# Reading a minibinder's interface, mutant by mutant

The starting design is an 89-residue minibinder that rests mainly on its second and third helices. Its target is a general stress protein with an FMN-binding split barrel domain, from a Candidatus Bathyarchaeota archaeon.

Target sequence: MNEIPGLEESFKNHNVIYLITFDKDGESHSRPMTNYNKNPYGLLWFPTFRNTQKVKDIEENPKVRILFPSGDSDFFFEIEGTASFASRTEVQQKWEWWYLFWHPNQHDKFWIDRSSDHPDRIIINVEPEEARLIHRDRIDYVDKPYRTVRVREALERRK

Starting design: MDYSKRVKELIKEAKKLIKELKEMAKDDPDIQEQLKRAEKELEMAEKMFEFMQKNGEVSDFDWFFLIQMLDDLLERLDLLLIDVIKKMR

Modelled complex:
């Protein structure tokens, strides 16, 4: 991935980034993701669940974009990459590690079930391929209130 | 942001939706199995929440991840609800 001044600094300082996925019809869906990654030039990882819109989109179209602030209110950094799903071994290691990494002295007081007991836990890997600085007015993706609208529509059809 | 309030709201919504889905799909064993798995993840999220409320060393990363887990769970349940309603038509 090409280097841009300030990209690495911004990426590692943002605990939340936006993951943009695209369905089979080319419609974009975005949502905030917790960013545990420090190096934007290496393989990225994002824990999530099966049977979510992001996973359904990636299963049919592995192209994704990652959006985070540039430090200038008019501009964002955008990383374009290819998504894939991590092995079950990586899921087991990283889903257990998250809490223990931040709280290693508390393992005997709190236990997170191993990922083998939770088959719907997955990890999205993203290979970063291209980065750019994009003006906020050129961002076509919007954070839609996906959940509320779809549930309301489903309930209205039941009536 | 009041993370604790947001987490409580998300847990309440997840419990309500699971209860509704259990009744609507009481005769569908595949959906009941999916709901059992969702309940296990919700119980883990509740344990994480209780621990984080008692621990003064909880970071914003921990709160963001707990919220993301619950958002993902709710989206999963929302998609399941849509599927169940489509089958009833």
């Amino acid at each position: 991935m090409n280097e841009i001044p300030g990209l690495e600094e911004s990426f590692k300082n943002h605990n939340v980034i936006y993951l943009i996925t695209f369905d089979k019809d080319g419609e974009s869906h975005s949502r905030p993701m917790t960013n545990y990654n420090k190096n934007p030039y290496g393989l990225l990882w994002f824990p999530t669940f099966r049977n979510t819109q992001k996973v359904k989109d990636i299963e049919e179209n592995p192209k994704v974009r990652i959006l985070f602030p540039s430090g200038d209110s008019d501009f964002f950094f955008e990383i374009e990459g290819t998504a894939s799903f991590a092995s079950r071994t990586e899921v087991q290691q990283k889903w257990e590690w998250w809490y223990l990494f931040w709280h290693p002295n508390q393992h005997d007081k709190f236990w997170i079930d191993r990922s083998s007991d939770h088959p719907d836990r997955i990890i999205i890997n993203v290979e970063p391929e291209e980065a750019r600085l994009i003006h906020r007015d050129r961002i076509d993706y919007v954070d839609k209130p996906y959940r509320t609208v779809r549930v309301r529509e489903a309930l209205e059809r039941r009536k | 942001m009041d993370y604790s309030k947001r987490v409580k709201e998300l847990i309440k919504e997840a419990k309500k939706l699971i209860k509704e889905l259990k009744e609507m799909a009481k005769d569908d064993p595949d959906i009941q199995e999916q709901l059992k798995r969702a309940e296990k993840e919700l119980e883990m999220a509740e344990k994480m929440f209780e621990f984080m409320q008692k621990n003064g060393e909880v970071s914003d990363f921990d709160w963001f991840f707990l919220i993301q887990m619950l958002d993902d769970l709710l989206e999963r349940l929302d998609l399941l609800l849509i599927d169940v309603i489509k089958k009833m038509r």

Binder helix 2 runs past target Phe110, His118 and Asp120. Helix 3 stretches from target Asn15 and Thr34, across Phe49 and Lys54, to the target's C-terminal helix. All structures and effects on binding here are computational calls, not measurements.

## 1. Q68M and I85K

Would one anticipate the Q68M, I85K mutant to bind less well than the starting design?

Prediction: Yes, far weaker binding is anticipated.

Binder Gln68 hydrogen-bonds to target Thr34 and the backbone of Pro47, while binder Ile85 touches target Ala154. The mutant cannot be placed reliably. Methionine lacks glutamine's hydrogen-bonding amide, a plausible cause, though the lysine may contribute. The starting design remains the running best.

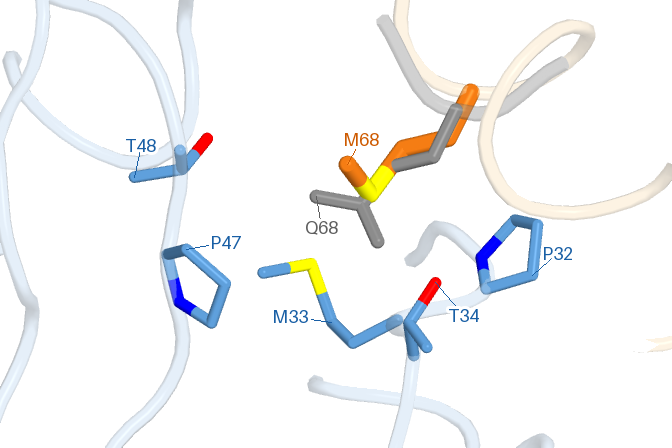
Q68M near target Met33, Thr34 and Pro47, with the old side chain gray, the new one orange and target residues blue. Each close-up shows one of several predicted models, with close polar atoms joined by dashes; a bond that most other predictions lack is treated as absent in the text.

## 2. R37E and K40Y

Do R37E and K40Y weaken or strengthen association with the target?

Prediction: They are expected to weaken it.

In helix 2, Arg37 forms a salt bridge with target Asp120, and Lys40 lies against target His118. No dependable binding mode emerges for the mutant. Glutamate may repel Asp120, but that cannot be separated from the tyrosine's effect. Neither is kept.

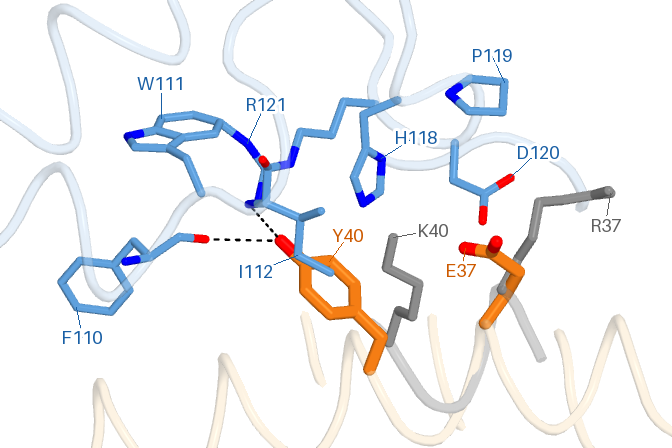
R37E and K40Y near target His118, Pro119 and Asp120.

## 3. M44L

What does M44L do to complex formation?

Prediction: It is predicted to leave it about unchanged.

Met44 in helix 2 rests on target Ile112 and Asp113, whereas leucine only grazes target His118 and Arg121. The methionine's packing therefore seems to add little in this design. The running best stays.

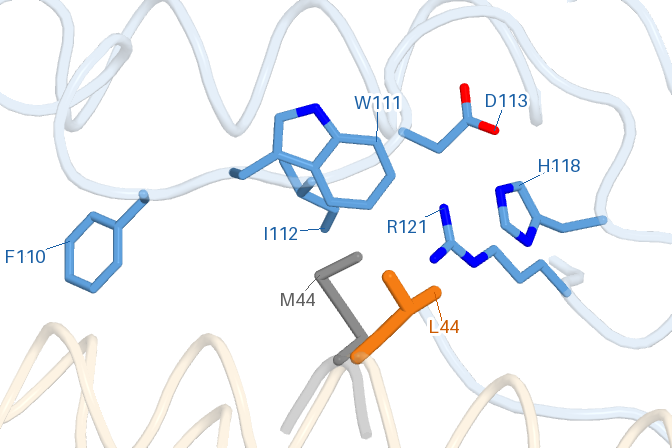
M44L among target Ile112, Asp113, His118 and Arg121.

## 4. E75S and L79A

Do E75S and L79A make this a weaker binder?

Prediction: Yes, a far weaker one, as modelled.

In helix 3, Glu75 hydrogen-bonds to the backbone of target Gln53, and Leu79 meets target Thr52, Lys56 and Tyr146. The mutant finds no convincing position. Shortening both side chains may remove too much contact from one patch. Both mutations are dropped.

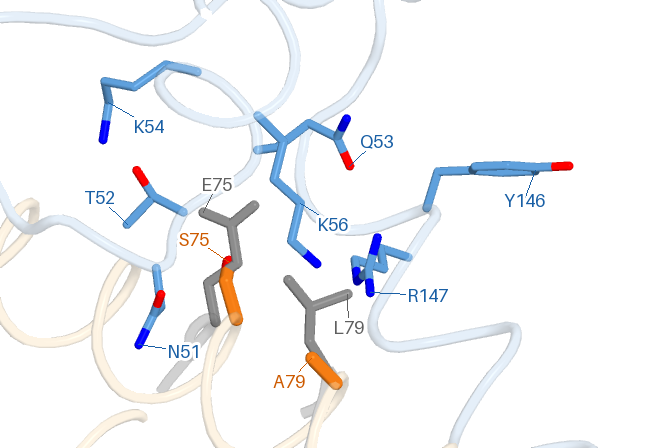
E75S and L79A near target Thr52, Gln53, Lys56 and Tyr146.

## 5. E41L and K47V

How does the E41L, K47V mutant fare against the running best?

Prediction: It is expected to fare far worse.

Binder Glu41 hydrogen-bonds to target His118 and pairs with Arg121, while binder Lys47 leans on target Phe110. The mutant's placement is uncertain. Leucine can make neither polar interaction, which may explain the drop, although valine is also a poorer helix former than lysine. Neither carries forward.

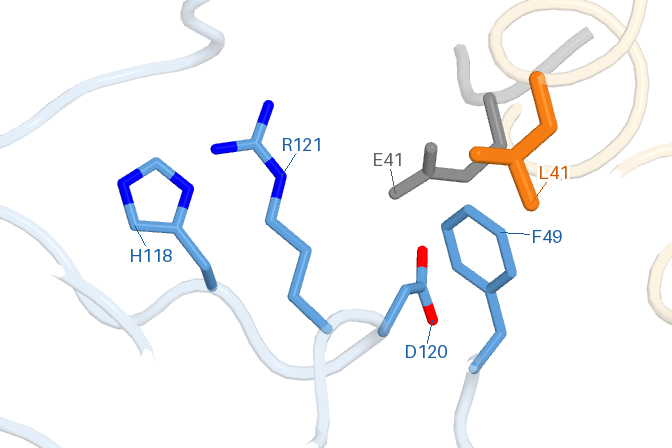
E41L beside target Phe49, His118 and Arg121.

## 6. F51K and I85L

Should the F51K, I85L mutant bind worse than the running best?

Prediction: Yes, worse binding is expected.

Phe51 in helix 2 contacts target Gln106 and Phe110, and Ile85 in helix 3 contacts target Ala154. Losing aromatic packing might matter in this design, but without a trustworthy mutant complex the cause stays open. The running best is unchanged.

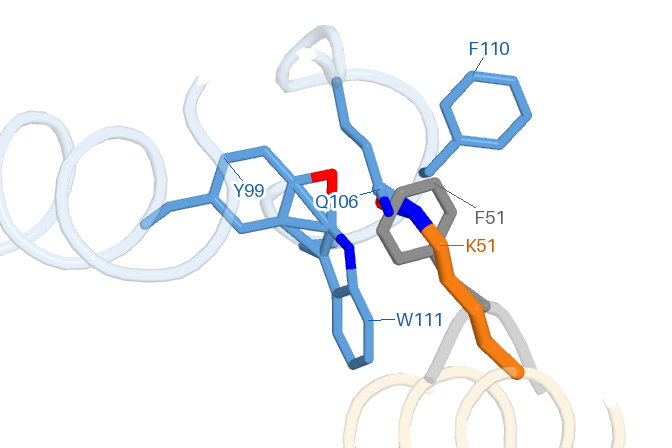
F51K near target Tyr99, Gln106 and Phe110.

## 7. L79N and R89Q

Would one anticipate weaker binding with L79N and R89Q?

Prediction: No, one would anticipate better binding.

Binder Asn79 trades leucine's packing on target Thr52, Lys56 and Tyr146 for a hydrogen bond to the backbone of target Asn51. At the binder's end, Gln89 makes no lasting contact but removes a positive charge near target Arg157. Either the hydrogen bond or reduced repulsion could help. This mutant becomes the running best.

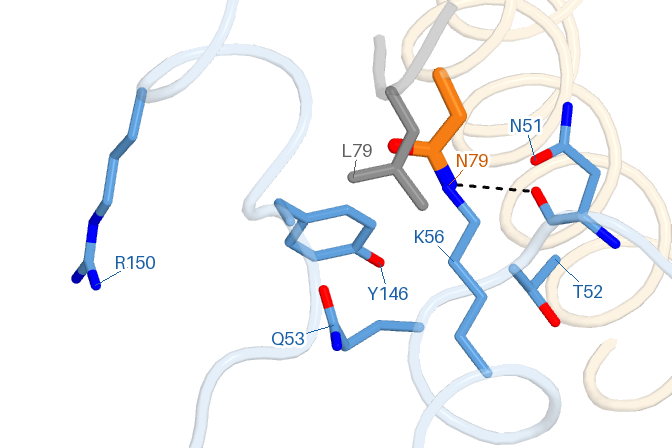
L79N near target Asn51, Thr52 and Lys56.

## 8. I82W

Does I82W weaken or strengthen the association?

Prediction: It weakens the computed association.

In the running best, Ile82 of helix 3 sits against target Val151 and Leu155. Tryptophan meets target Ala154 instead, suggesting that its large ring fits this helical surface less well. Ile82 stays.

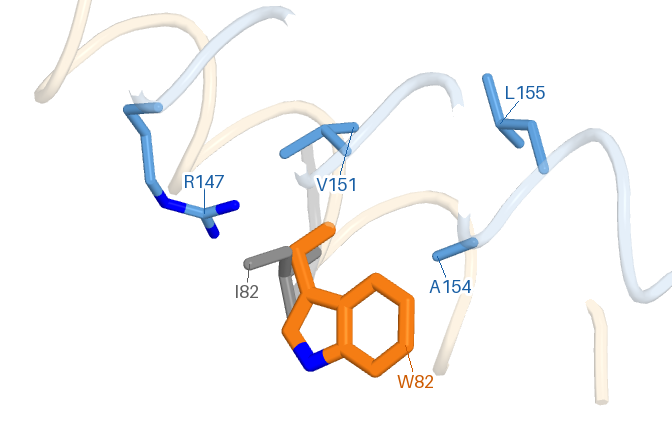
I82W beside target Val151, Ala154 and Leu155.

## 9. R76M

How does R76M affect complex formation?

Prediction: Complex formation is predicted to be favored.

Binder Arg76 contacts target Phe49 and Asn51 and forms a salt bridge with Asp120. Methionine simply rests against Asp120, while binder Phe64 gains contact with target Pro32, Met33 and Thr34. Perhaps the salt bridge does not repay the cost of taking arginine out of water, or helix 3 settles better without it. R76M joins the running best.

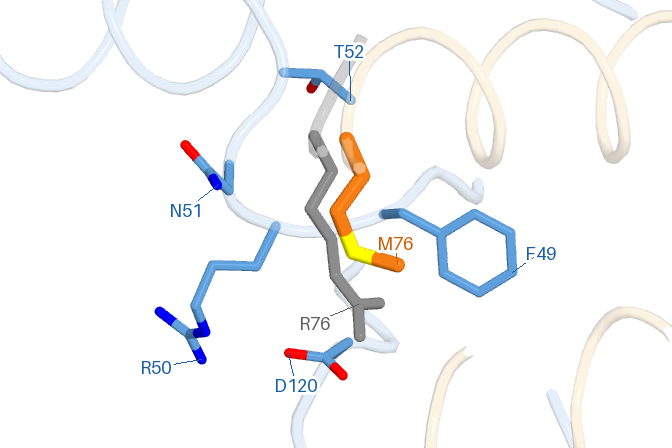
R76M near target Phe49, Asn51 and Asp120.

## 10. D62M and E75D

Is the D62M, E75D mutant a weaker binder?

Prediction: No, it is modelled as stronger.

Early in helix 3, Asp62 only brushes target Trp102, whereas Met62 lies against target Phe101 and Phe110. Binder Asp75 keeps glutamate's contacts, including the hydrogen bond to the target Gln53 backbone. Nonpolar packing on aromatic rings is a plausible explanation, though neither mutation is tested alone. Both carry forward.

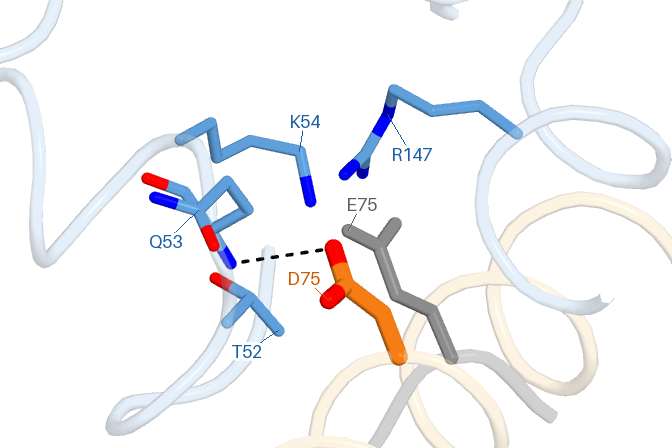
E75D beside target Thr52, Gln53 and Lys54.

## 11. F61L and L80I

How does the F61L, L80I mutant compare with the running best?

Prediction: It is expected to fare about equally.

Binder Leu61 keeps phenylalanine's contacts with target Asn15, Thr34 and Tyr36 but loses Phe101, so a ring seems optional here. Binder residue 80 hardly reaches target Asn51 in either form. Neither mutation is adopted.

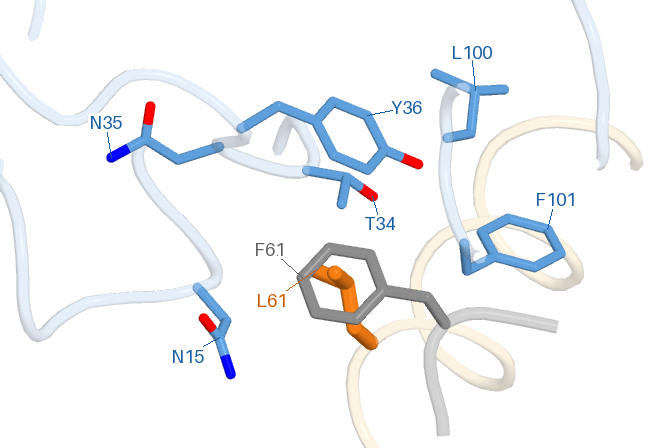
F61L near target Asn15, Thr34, Tyr36 and Phe101.

## 12. F51K and F64H

Should F51K with F64H bind worse than the running best?

Prediction: No, about the same binding is expected.

Binder Phe51 contacts target Asp108, Lys109 and Phe110. Lysine keeps Phe110, reaches Ile112 and hydrogen-bonds to the Trp111 backbone. Binder His64 shifts its packing from target Asn15 and Thr34 to Val16, preserving a backbone hydrogen bond to Thr34. Gains may offset losses, and the running best stands.

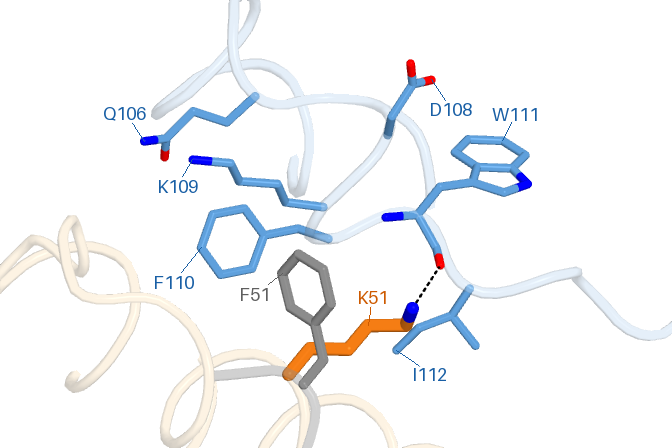
F51K near target Lys109, Phe110, Trp111 and Ile112.

## 13. A45F and F64H

Would one anticipate the A45F, F64H mutant to bind less well?

Prediction: No, comparable binding is anticipated.

Ala45 in helix 2 has no stable target contact, but phenylalanine reaches target Phe49. Binder His64 again moves to target Val16. Binder Met69 loses its own contact with Phe49, so the new ring may merely replace existing packing. Neither mutation is kept.

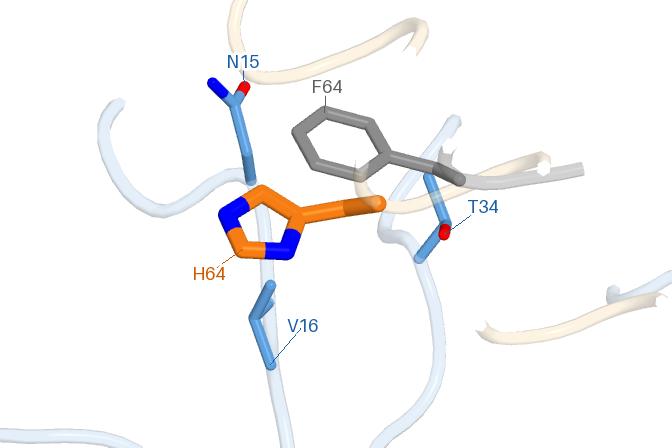
F64H beside target Asn15, Val16 and Thr34.

## 14. F61L and F64H

Do F61L and F64H together weaken or strengthen the association?

Prediction: They are computed to do neither.

Binder Leu61 exchanges target Phe101 for Trp98, and binder His64 meets target Val16 while keeping the backbone hydrogen bond to Thr34. This end of helix 3 apparently tolerates replacing both phenylalanines. The running best stays.

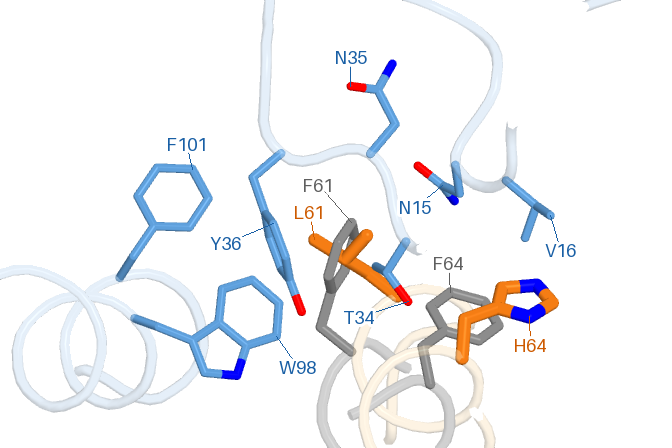
F61L and F64H near target Val16, Thr34, Trp98 and Phe101.

## 15. F61T and D72K

What happens to complex formation with F61T and D72K?

Prediction: It is predicted to be strongly disfavored.

Binder Asp72 hydrogen-bonds to target Thr48 and forms a salt bridge with Lys54. Lysine would probably repel that partner, and Thr61 would offer less surface than Phe61 to target Tyr36 and Phe101. The mutant has no reliable placement, so both remain inferences. Both mutations are dropped.

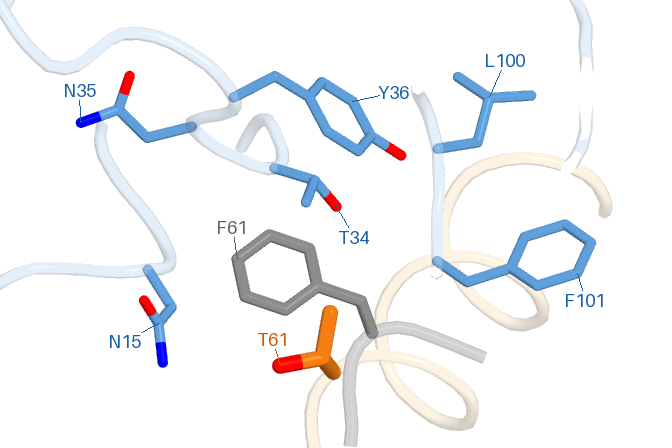
F61T, laid onto the earlier design's pose, near target Asn15, Thr34, Tyr36 and Phe101.

## 16. M76P and I82P

Do M76P and I82P make a weaker binder?

Prediction: Yes, a far weaker one is predicted.

Binder Pro76 keeps methionine's contact with target Asn51 but loses Asp120, and binder Pro82 loses isoleucine's faint touch on target Val151. Proline cannot donate a backbone hydrogen bond, so disruption of helix 3 probably matters more than these small losses. Neither is kept.

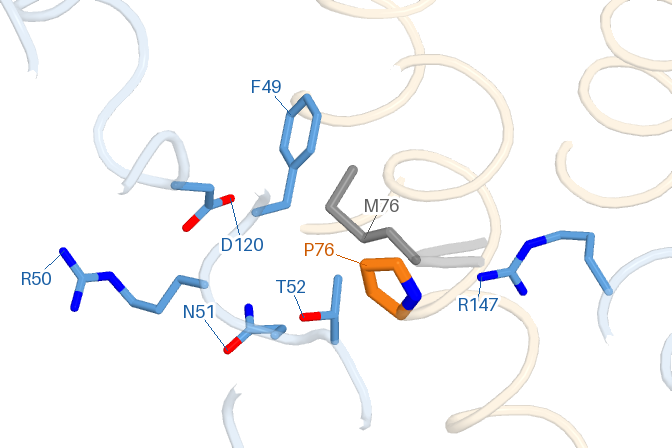
M76P near target Phe49, Asn51 and Asp120.

## 17. I85L and Q89E

Should the I85L, Q89E mutant bind worse than the running best?

Prediction: No, it is expected to bind about as well.

Binder Leu85 keeps isoleucine's contact with target Leu155 and adds Ala154 and Arg158. Binder residue 89 goes from skimming target Arg158 to skimming Arg157, with no salt bridge. These edge contacts seem to add little, and the running best stays.

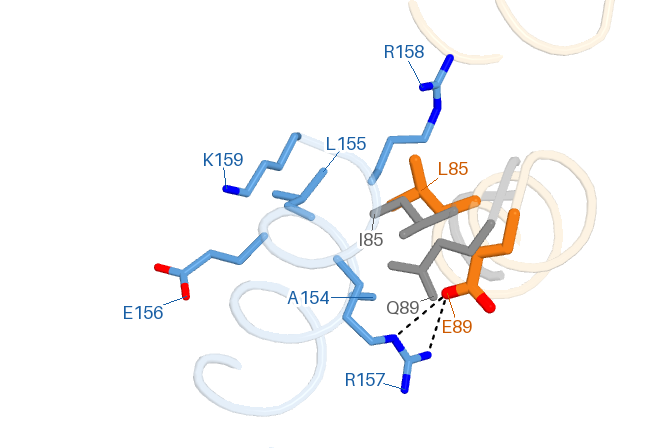
I85L and Q89E near target Ala154, Leu155, Arg157 and Arg158.

## The final design

The overall best is mutant 10, carrying D62M, E75D, R76M, L79N and R89Q. It is predicted to bind far better than the starting design.

Final sequence: MDYSKRVKELIKEAKKLIKELKEMAKDDPDIQEQLKRAEKELEMAEKMFEFMQKNGEVSDFMWFFLIQMLDDLLDMLDNLLIDVIKKMQ

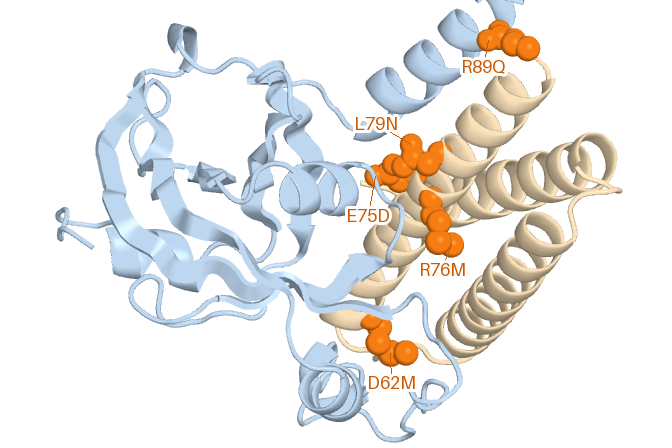
The whole final complex, with the target pale blue, the binder pale orange and side chains that differ from the start as orange spheres.

## What this target wants

The predictions favor a polar center on helix 3: Gln68 bonding to target Thr34 and Pro47, Asp72 facing target Thr48 and Lys54, and Asp75 and Asn79 reaching the target backbone at Gln53 and Asn51. On helix 2, they favor Arg37 opposite target Asp120 and Glu41 opposite target Arg121. These preferences come from paired mutations, so individual credit is uncertain.

They also favor methionine over arginine at binder position 76, the only gain isolated by a single mutation. A nonpolar residue at 62, against target Phe101 and Phe110, and removal of the positive charge at 89 each accompany a gain. Binder positions 44, 61, 64 and 85 accept some substitution, while lysine at 51 is tolerated in only one of the settings tried.

The predictions argue against reversing the binder's paired charges, replacing Glu41 or Gln68 with nonpolar side chains, trimming 75 and 79 to serine and alanine, placing tryptophan at 82, or putting prolines in helix 3.